Mutating a minibinder against an EAL domain-containing protein

The target, an EAL domain-containing protein from Maridesulfovibrio sp., is shown here as a sequence that may be just one domain: MQVPSNFPAHCLKIDMSFIQNIEQEPNKRNLFKSIINLAHGLNMEAVAEGVETEEQLQIVIELGCDVVQGFYLGKPVVEQEAKKLMARAQNKLASK

The starting design is a 64-residue minibinder: MSLTFYGKIDKDLDITLFIYDDNDRLVLVVKIGKVSKIKKTPEENMKVIEEAIEEGKFVLFLNQ

Folding the sequences together gives this model.
């Protein structure tokens, strides 16, 4: 199986502007759900870009979104922290 | 290097992280478990990721 160059393959990426203030705007929630339904109708996964808060995460999950991306899920990683995360994974694998 | 994190959520509300480097290459996949494990801050979520790695719930891709 090939490693995908862009994740996820065959996805509809929903721009972060659709997420902004979604927790306060019912019309944005309805629009976002419609976009998710469109993606699913096309046999695609829906990706929510720019999820920055726990509340936004819960909303997009509730609306049926398949994939999320944003600073909320992981820190925008400075080089040193990226190296630490990768080293931890490498060390764990090597200790098998 | 900087990393980009994508969280794929399945129908059982389990979340799996797909982590890409700044060349859009998949470098790490981490199975977190239930979405409820995701914390309020990115710093806490780095700890959640590290704990999943310690439990062996990951795949490391060695791209050269």

The binder's first strand makes backbone hydrogen bonds with the target's Asp66 and Val68, near the target's Phe7. The site continues along the target loop from Gly70 to Val78 and onto a helix carrying Leu85, Met86, Arg88 and Ala89. All structures and binding effects here are model predictions, and experiments might show something different. Mutations are always in the binder, and each variant is made from, and compared with, the best design so far.

Tyr6→Phe is predicted to be harmless. The ring still rests against the target's Phe7, Val67 and Gln69, so the hydroxyl appears dispensable. Some contacts shift elsewhere, but with no net gain the starting design stays.

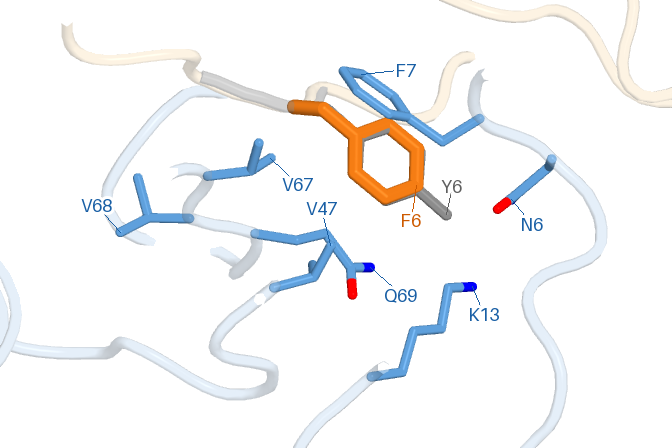
Tyr6→Phe near the target's Phe7, Val67 and Gln69, with the old side chain gray, the new one orange and target residues blue. The close-ups each come from a single predicted structure, whose polar contacts are dashed; the text follows the consensus of the predictions, so the two can differ.

With Ile38→Leu + Lys40→Leu, predicted affinity is about the same, and neither mutation is kept. Leu38 gives up isoleucine's contact with the target's Leu57 but stays on Tyr72 and adds a backbone hydrogen bond to it. Binder position 40 only grazes the target with either side chain.

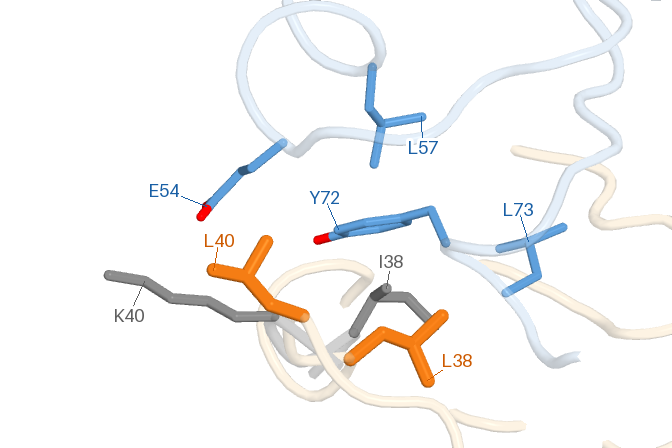
Ile38→Leu + Lys40→Leu with the target's Glu54, Leu57, Tyr72 and Leu73.

Leu60→Phe leaves the modelled interface about as good as before. The larger ring retains the target's Met86, Ala89 and Gln90 and also reaches Leu93. There seems to be room for extra bulk but little reward for it, and leucine stays.

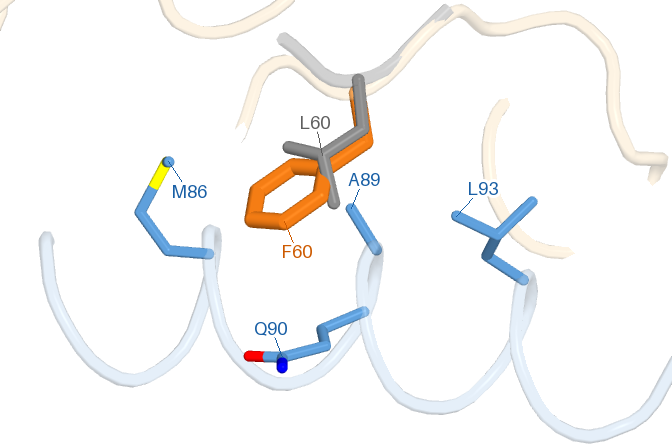
Leu60→Phe with the target's Met86, Ala89, Gln90 and Leu93.

Tyr6→Ile + Glu50→Asn comes out behind in the prediction and is dropped. The complex has no reliable placement, so new contacts cannot be read. A branched side chain may cover the target's Phe7 and Val67 less well than a ring, and asparagine may fall short of the target's Arg88, which Glu50 touched. Either could be responsible.

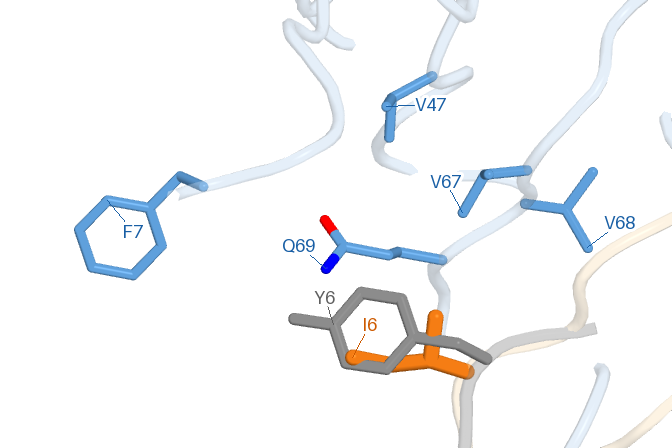
Tyr6→Ile near the target's Phe7, Val67 and Gln69.

Ile9→Val is predicted to be harmful, and the binding geometry becomes uncertain. Ile9 nestles against the target's Ile61 and Val68 while its backbone bonds to Asp66. Valine is just one carbon smaller, which suggests that this hydrophobic spot needs to be well filled. Isoleucine stays.

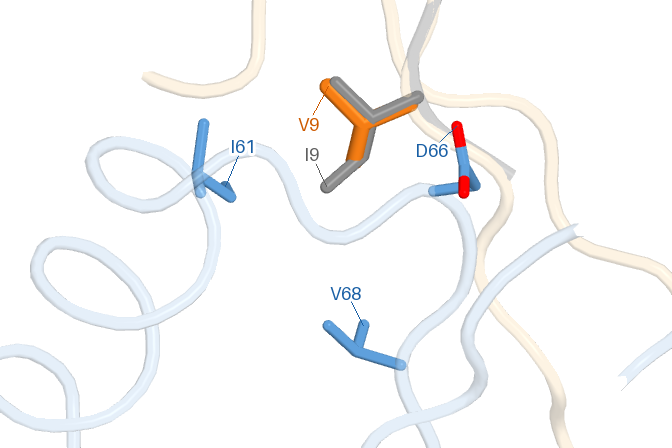
Ile9→Val with the target's Ile61, Asp66 and Val68.

Glu50→Gln makes no real difference to predicted affinity and is not adopted. Glutamine lies against the target's Arg88 as glutamate did, so this contact apparently does not need a negative charge.

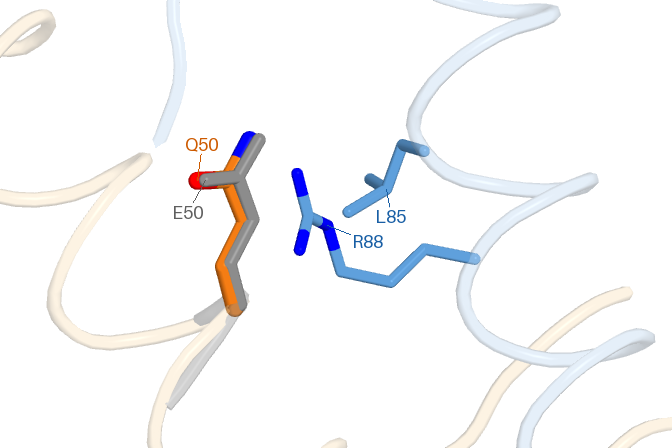
Glu50→Gln with the target's Leu85 and Arg88.

With Leu3→Gln + Ile15→Tyr, the modelled interface deteriorates sharply, and the pair is discarded. No trustworthy arrangement emerges. Leu3 sat on the target's Val77 and Ala82, a nonpolar patch that should suit an amide poorly. Ile15 hardly reached the target's Leu73, but a tyrosine there could disturb the binder's own packing, so the blame cannot be assigned.

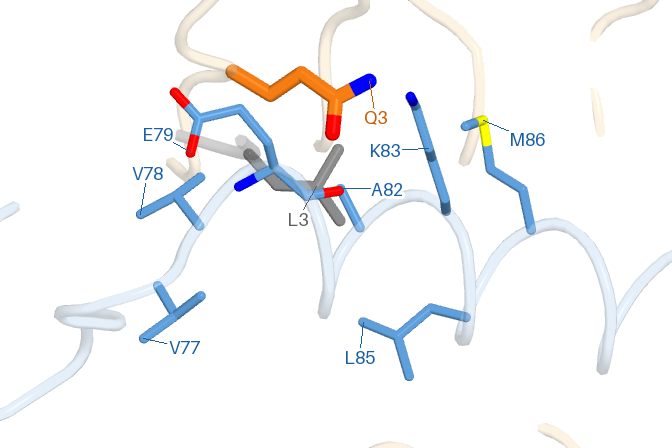
Leu3→Gln among target residues including Val77, Ala82 and Met86.

For Tyr6→Arg + Tyr20→Phe, predicted affinity is lower, and both tyrosines stay. The docking is uncertain, but both original rings touched the target's Phe7. Phenylalanine preserves a ring while arginine substitutes a flexible, charged chain, making position 6 the likelier, though unproven, cause.

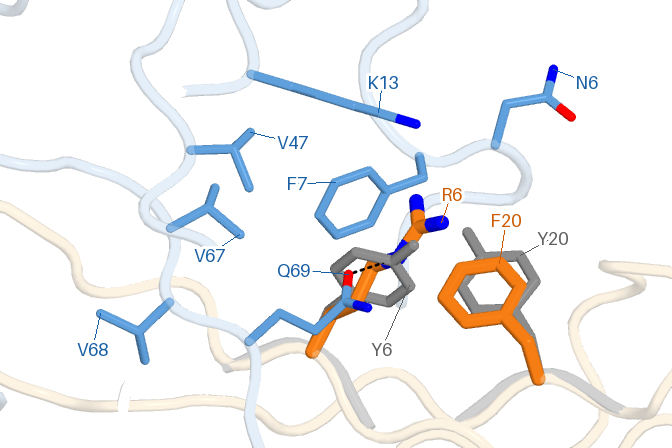
Tyr6→Arg + Tyr20→Phe near the target's Phe7, Val67 and Gln69.

Tyr6→Lys comes out behind in the prediction and is rejected. Again the binder finds no dependable position, and here the loss belongs to one mutation. Lysine probably cannot replace the flat surface that tyrosine offers the target's Phe7 and Val67, and it brings a charge near the target's Lys13.

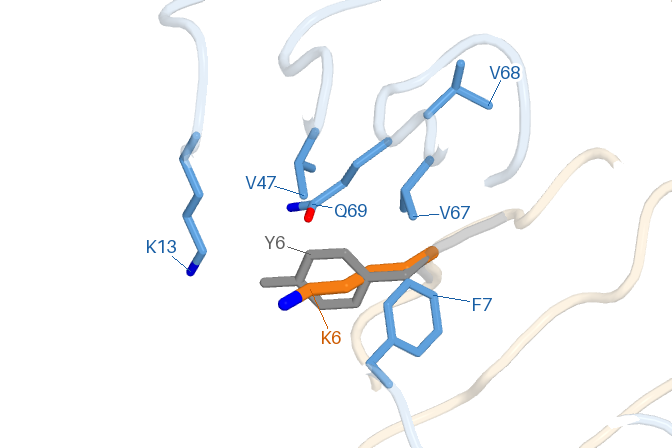
Tyr6→Lys near the target's Phe7, Lys13 and Val67.

Tyr6→Asp + Leu28→Lys is predicted to be very harmful and is not kept. Besides removing the ring, it replaces a leucine that leaned on the target's Leu85. The new contacts are unresolved, but putting charges against two separate hydrophobic patches would plausibly be costly.

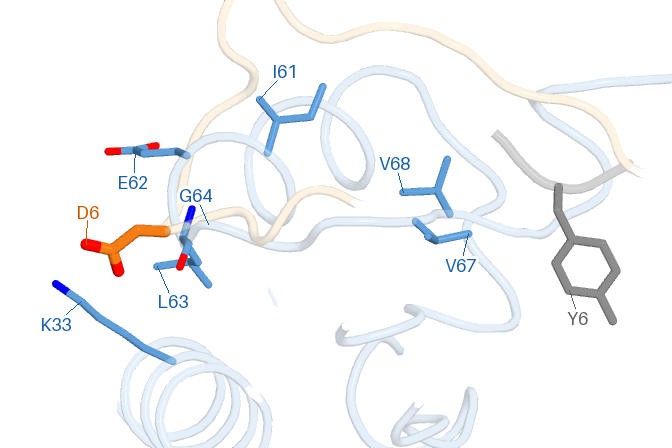
Tyr6→Asp, with the variant laid onto the earlier design's pose, and target residues including Ile61, Val67 and Val68.

Predicted affinity is far lower with Tyr6→Arg + Leu28→His, which is also set aside. There is no credible bound structure to inspect. The drop exceeds that of the earlier Arg6 variant, hinting that the target's Leu85 prefers leucine to a polar neighbour, although that variant carried a second mutation of its own.

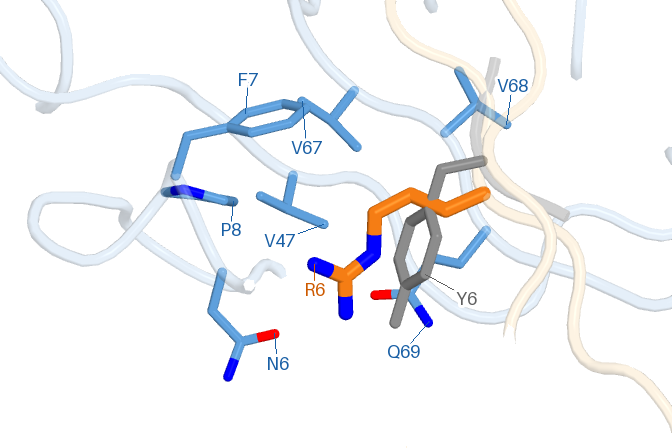
Tyr6→Arg near the target's Phe7, Val47 and Val67.

The modelled interface deteriorates with Thr4→Gln + Tyr6→Thr, so the starting design remains the best so far. The fit is too uncertain to describe. Thr4 only brushed the target's Gln69, so the lost ring at position 6 is the more natural suspect, even though threonine is generally comfortable in a strand.

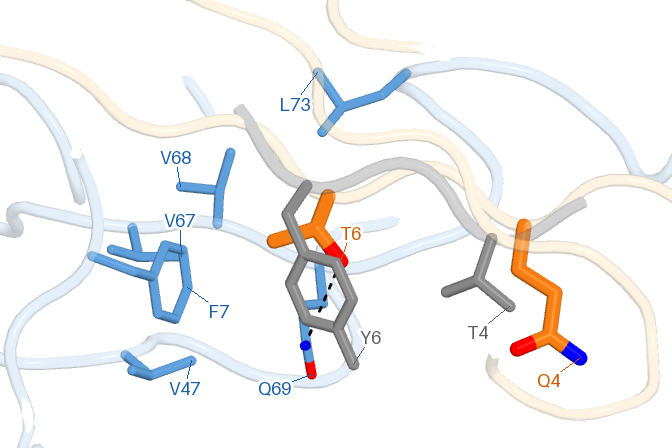
Thr4→Gln + Tyr6→Thr near the target's Phe7, Val67 and Gln69.

Val27→Glu + Leu60→Lys comes out ahead in the prediction and becomes the best design so far. Glu27 touches the target's Met86, as valine did. Lys60 also keeps Met86, trading the target's Ala89 and Gln90 for Leu93. Elsewhere, binder Leu28 gains the target's Ala89 and binder Pro42 its Gly74. Long charged side chains can pack with their carbon stems while their tips stay in water, which may suit this part of the site, but neither mutation can be credited alone.

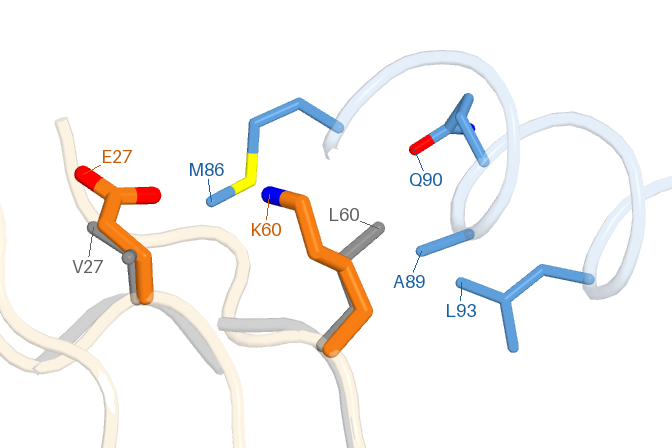
Val27→Glu + Leu60→Lys with the target's Met86, Ala89, Gln90 and Leu93.

Ile9→Val + Glu27→Met is predicted to be harmful and is not carried forward. Val9 keeps the target's Ile61 and the backbone bond to Asp66 but loses its packing against Val68, while Met27 touches the target's Met86 as glutamate did. The missing contact fits the earlier loss with valine alone, though Met27 may contribute.

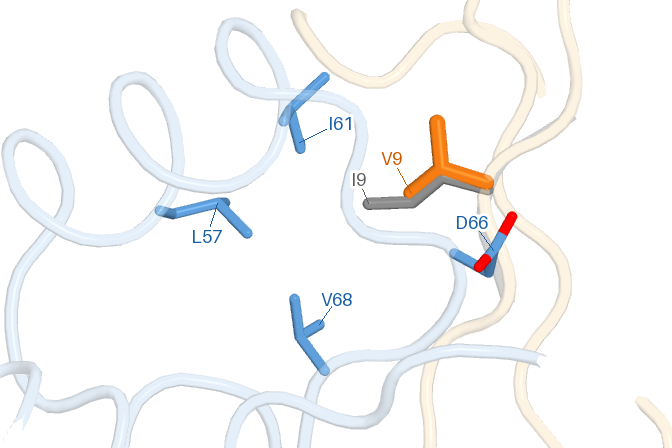
Ile9→Val with the target's Leu57, Ile61, Asp66 and Val68.

With Lys31→Pro, the modelled interface improves, and this becomes the best design so far. Neither residue has a stable contact with the target. Binder Met1 picks up the target's Met86 as binder Lys60 lets it go, which hardly explains the gain. Proline might act indirectly by restraining the binder's third strand.

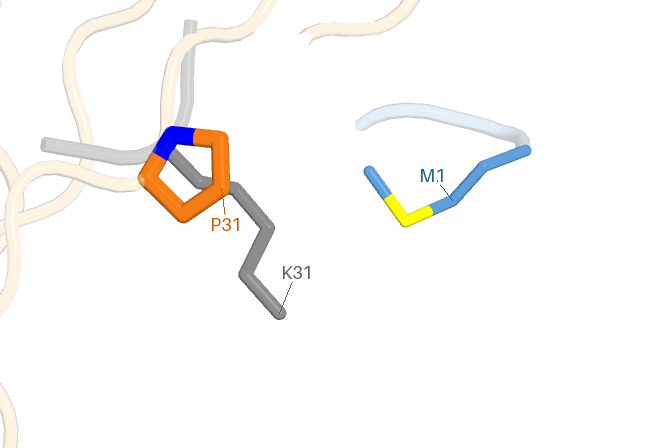
Lys31→Pro with the target's Met1.

Glu54→Met is predicted to be harmless but no better, so glutamate stays. The salt bridge to the target's Arg88 disappears, as does binder Glu50's contact with that arginine. Methionine still lies along Arg88, and the backbone hydrogen bond to the target's Lys92 survives, so packing seems able to stand in for the charge pair.

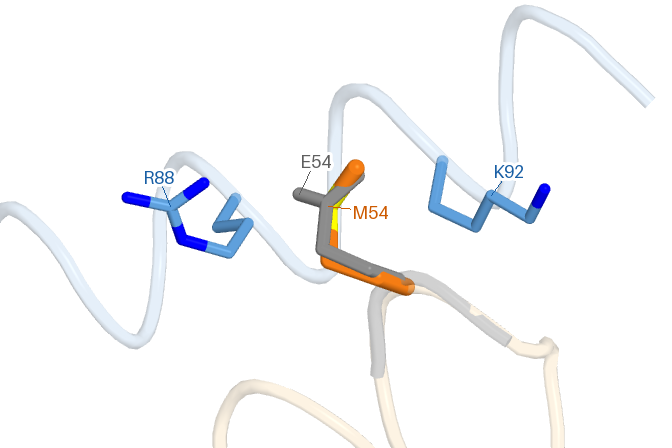
Glu54→Met with the target's Arg88 and Lys92.

For Leu17→Tyr + Ile38→Leu, predicted affinity is higher, and both mutations are kept. Tyr17 preserves leucine's contact with the target's Leu73 and adds a hydrogen bond to that residue's backbone. Binder Phe5 now reaches Leu73 too, and binder Glu43 forms a salt bridge with the target's Lys75, while a few other contacts fade. Leu38 simply stays on the target's Tyr72 and brought no gain in its earlier pairing, so Tyr17 is the likelier contributor, though it is never tested alone.

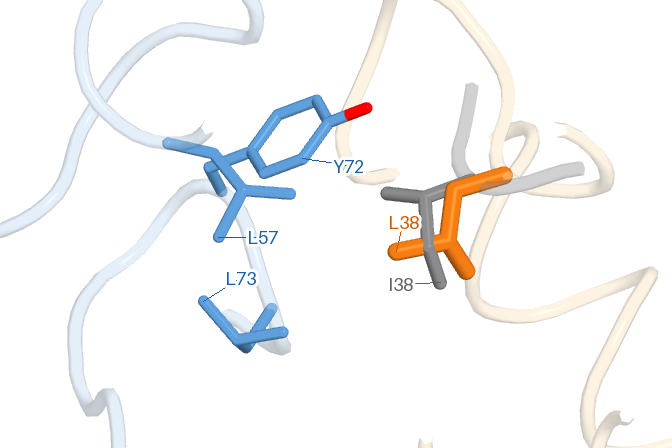
Ile38→Leu with the target's Leu57, Tyr72 and Leu73.

The best design overall carries Leu17→Tyr + Val27→Glu + Lys31→Pro + Ile38→Leu + Leu60→Lys. It comes out far ahead of the start in the prediction, with a confidently modelled interface: MSLTFYGKIDKDLDITYFIYDDNDRLELVVPIGKVSKLKKTPEENMKVIEEAIEEGKFVKFLNQ

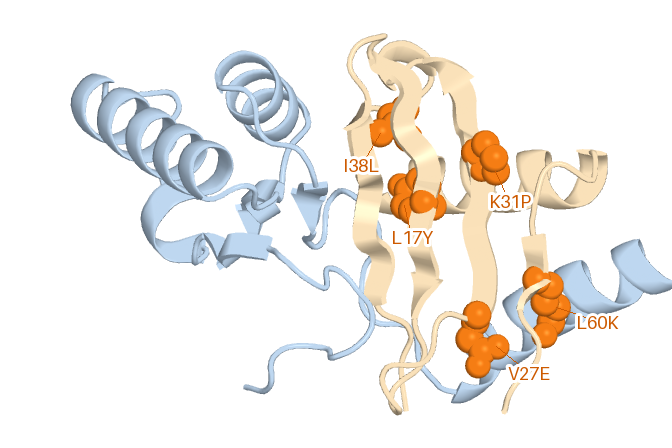
The whole final complex, target pale blue and binder pale orange, with side chains that differ from the start as orange spheres.

The predictions favor a binder whose first strand pairs with the target's Asp66 and Val68 and presents well-fitting side chains: an aromatic ring at position 6 for the target's Phe7 and Val67, and isoleucine at 9 for its Ile61 and Val68. Leucines at binder positions 3 and 28 appear worth keeping against the target's Ala82 and Leu85, although that evidence comes from paired mutations.

The favored design also has tyrosine at 17, bonding to the backbone of the target's Leu73, glutamate at 27 with lysine at 60 along the target's helix, and proline at 31 without direct contact. Near the target's Arg88, binder positions 50 and 54 each tolerate a long neutral side chain. The changes the predictions argue against are removing the ring at 6, shortening Ile9 and, less certainly, putting polar or charged residues at 3 or 28.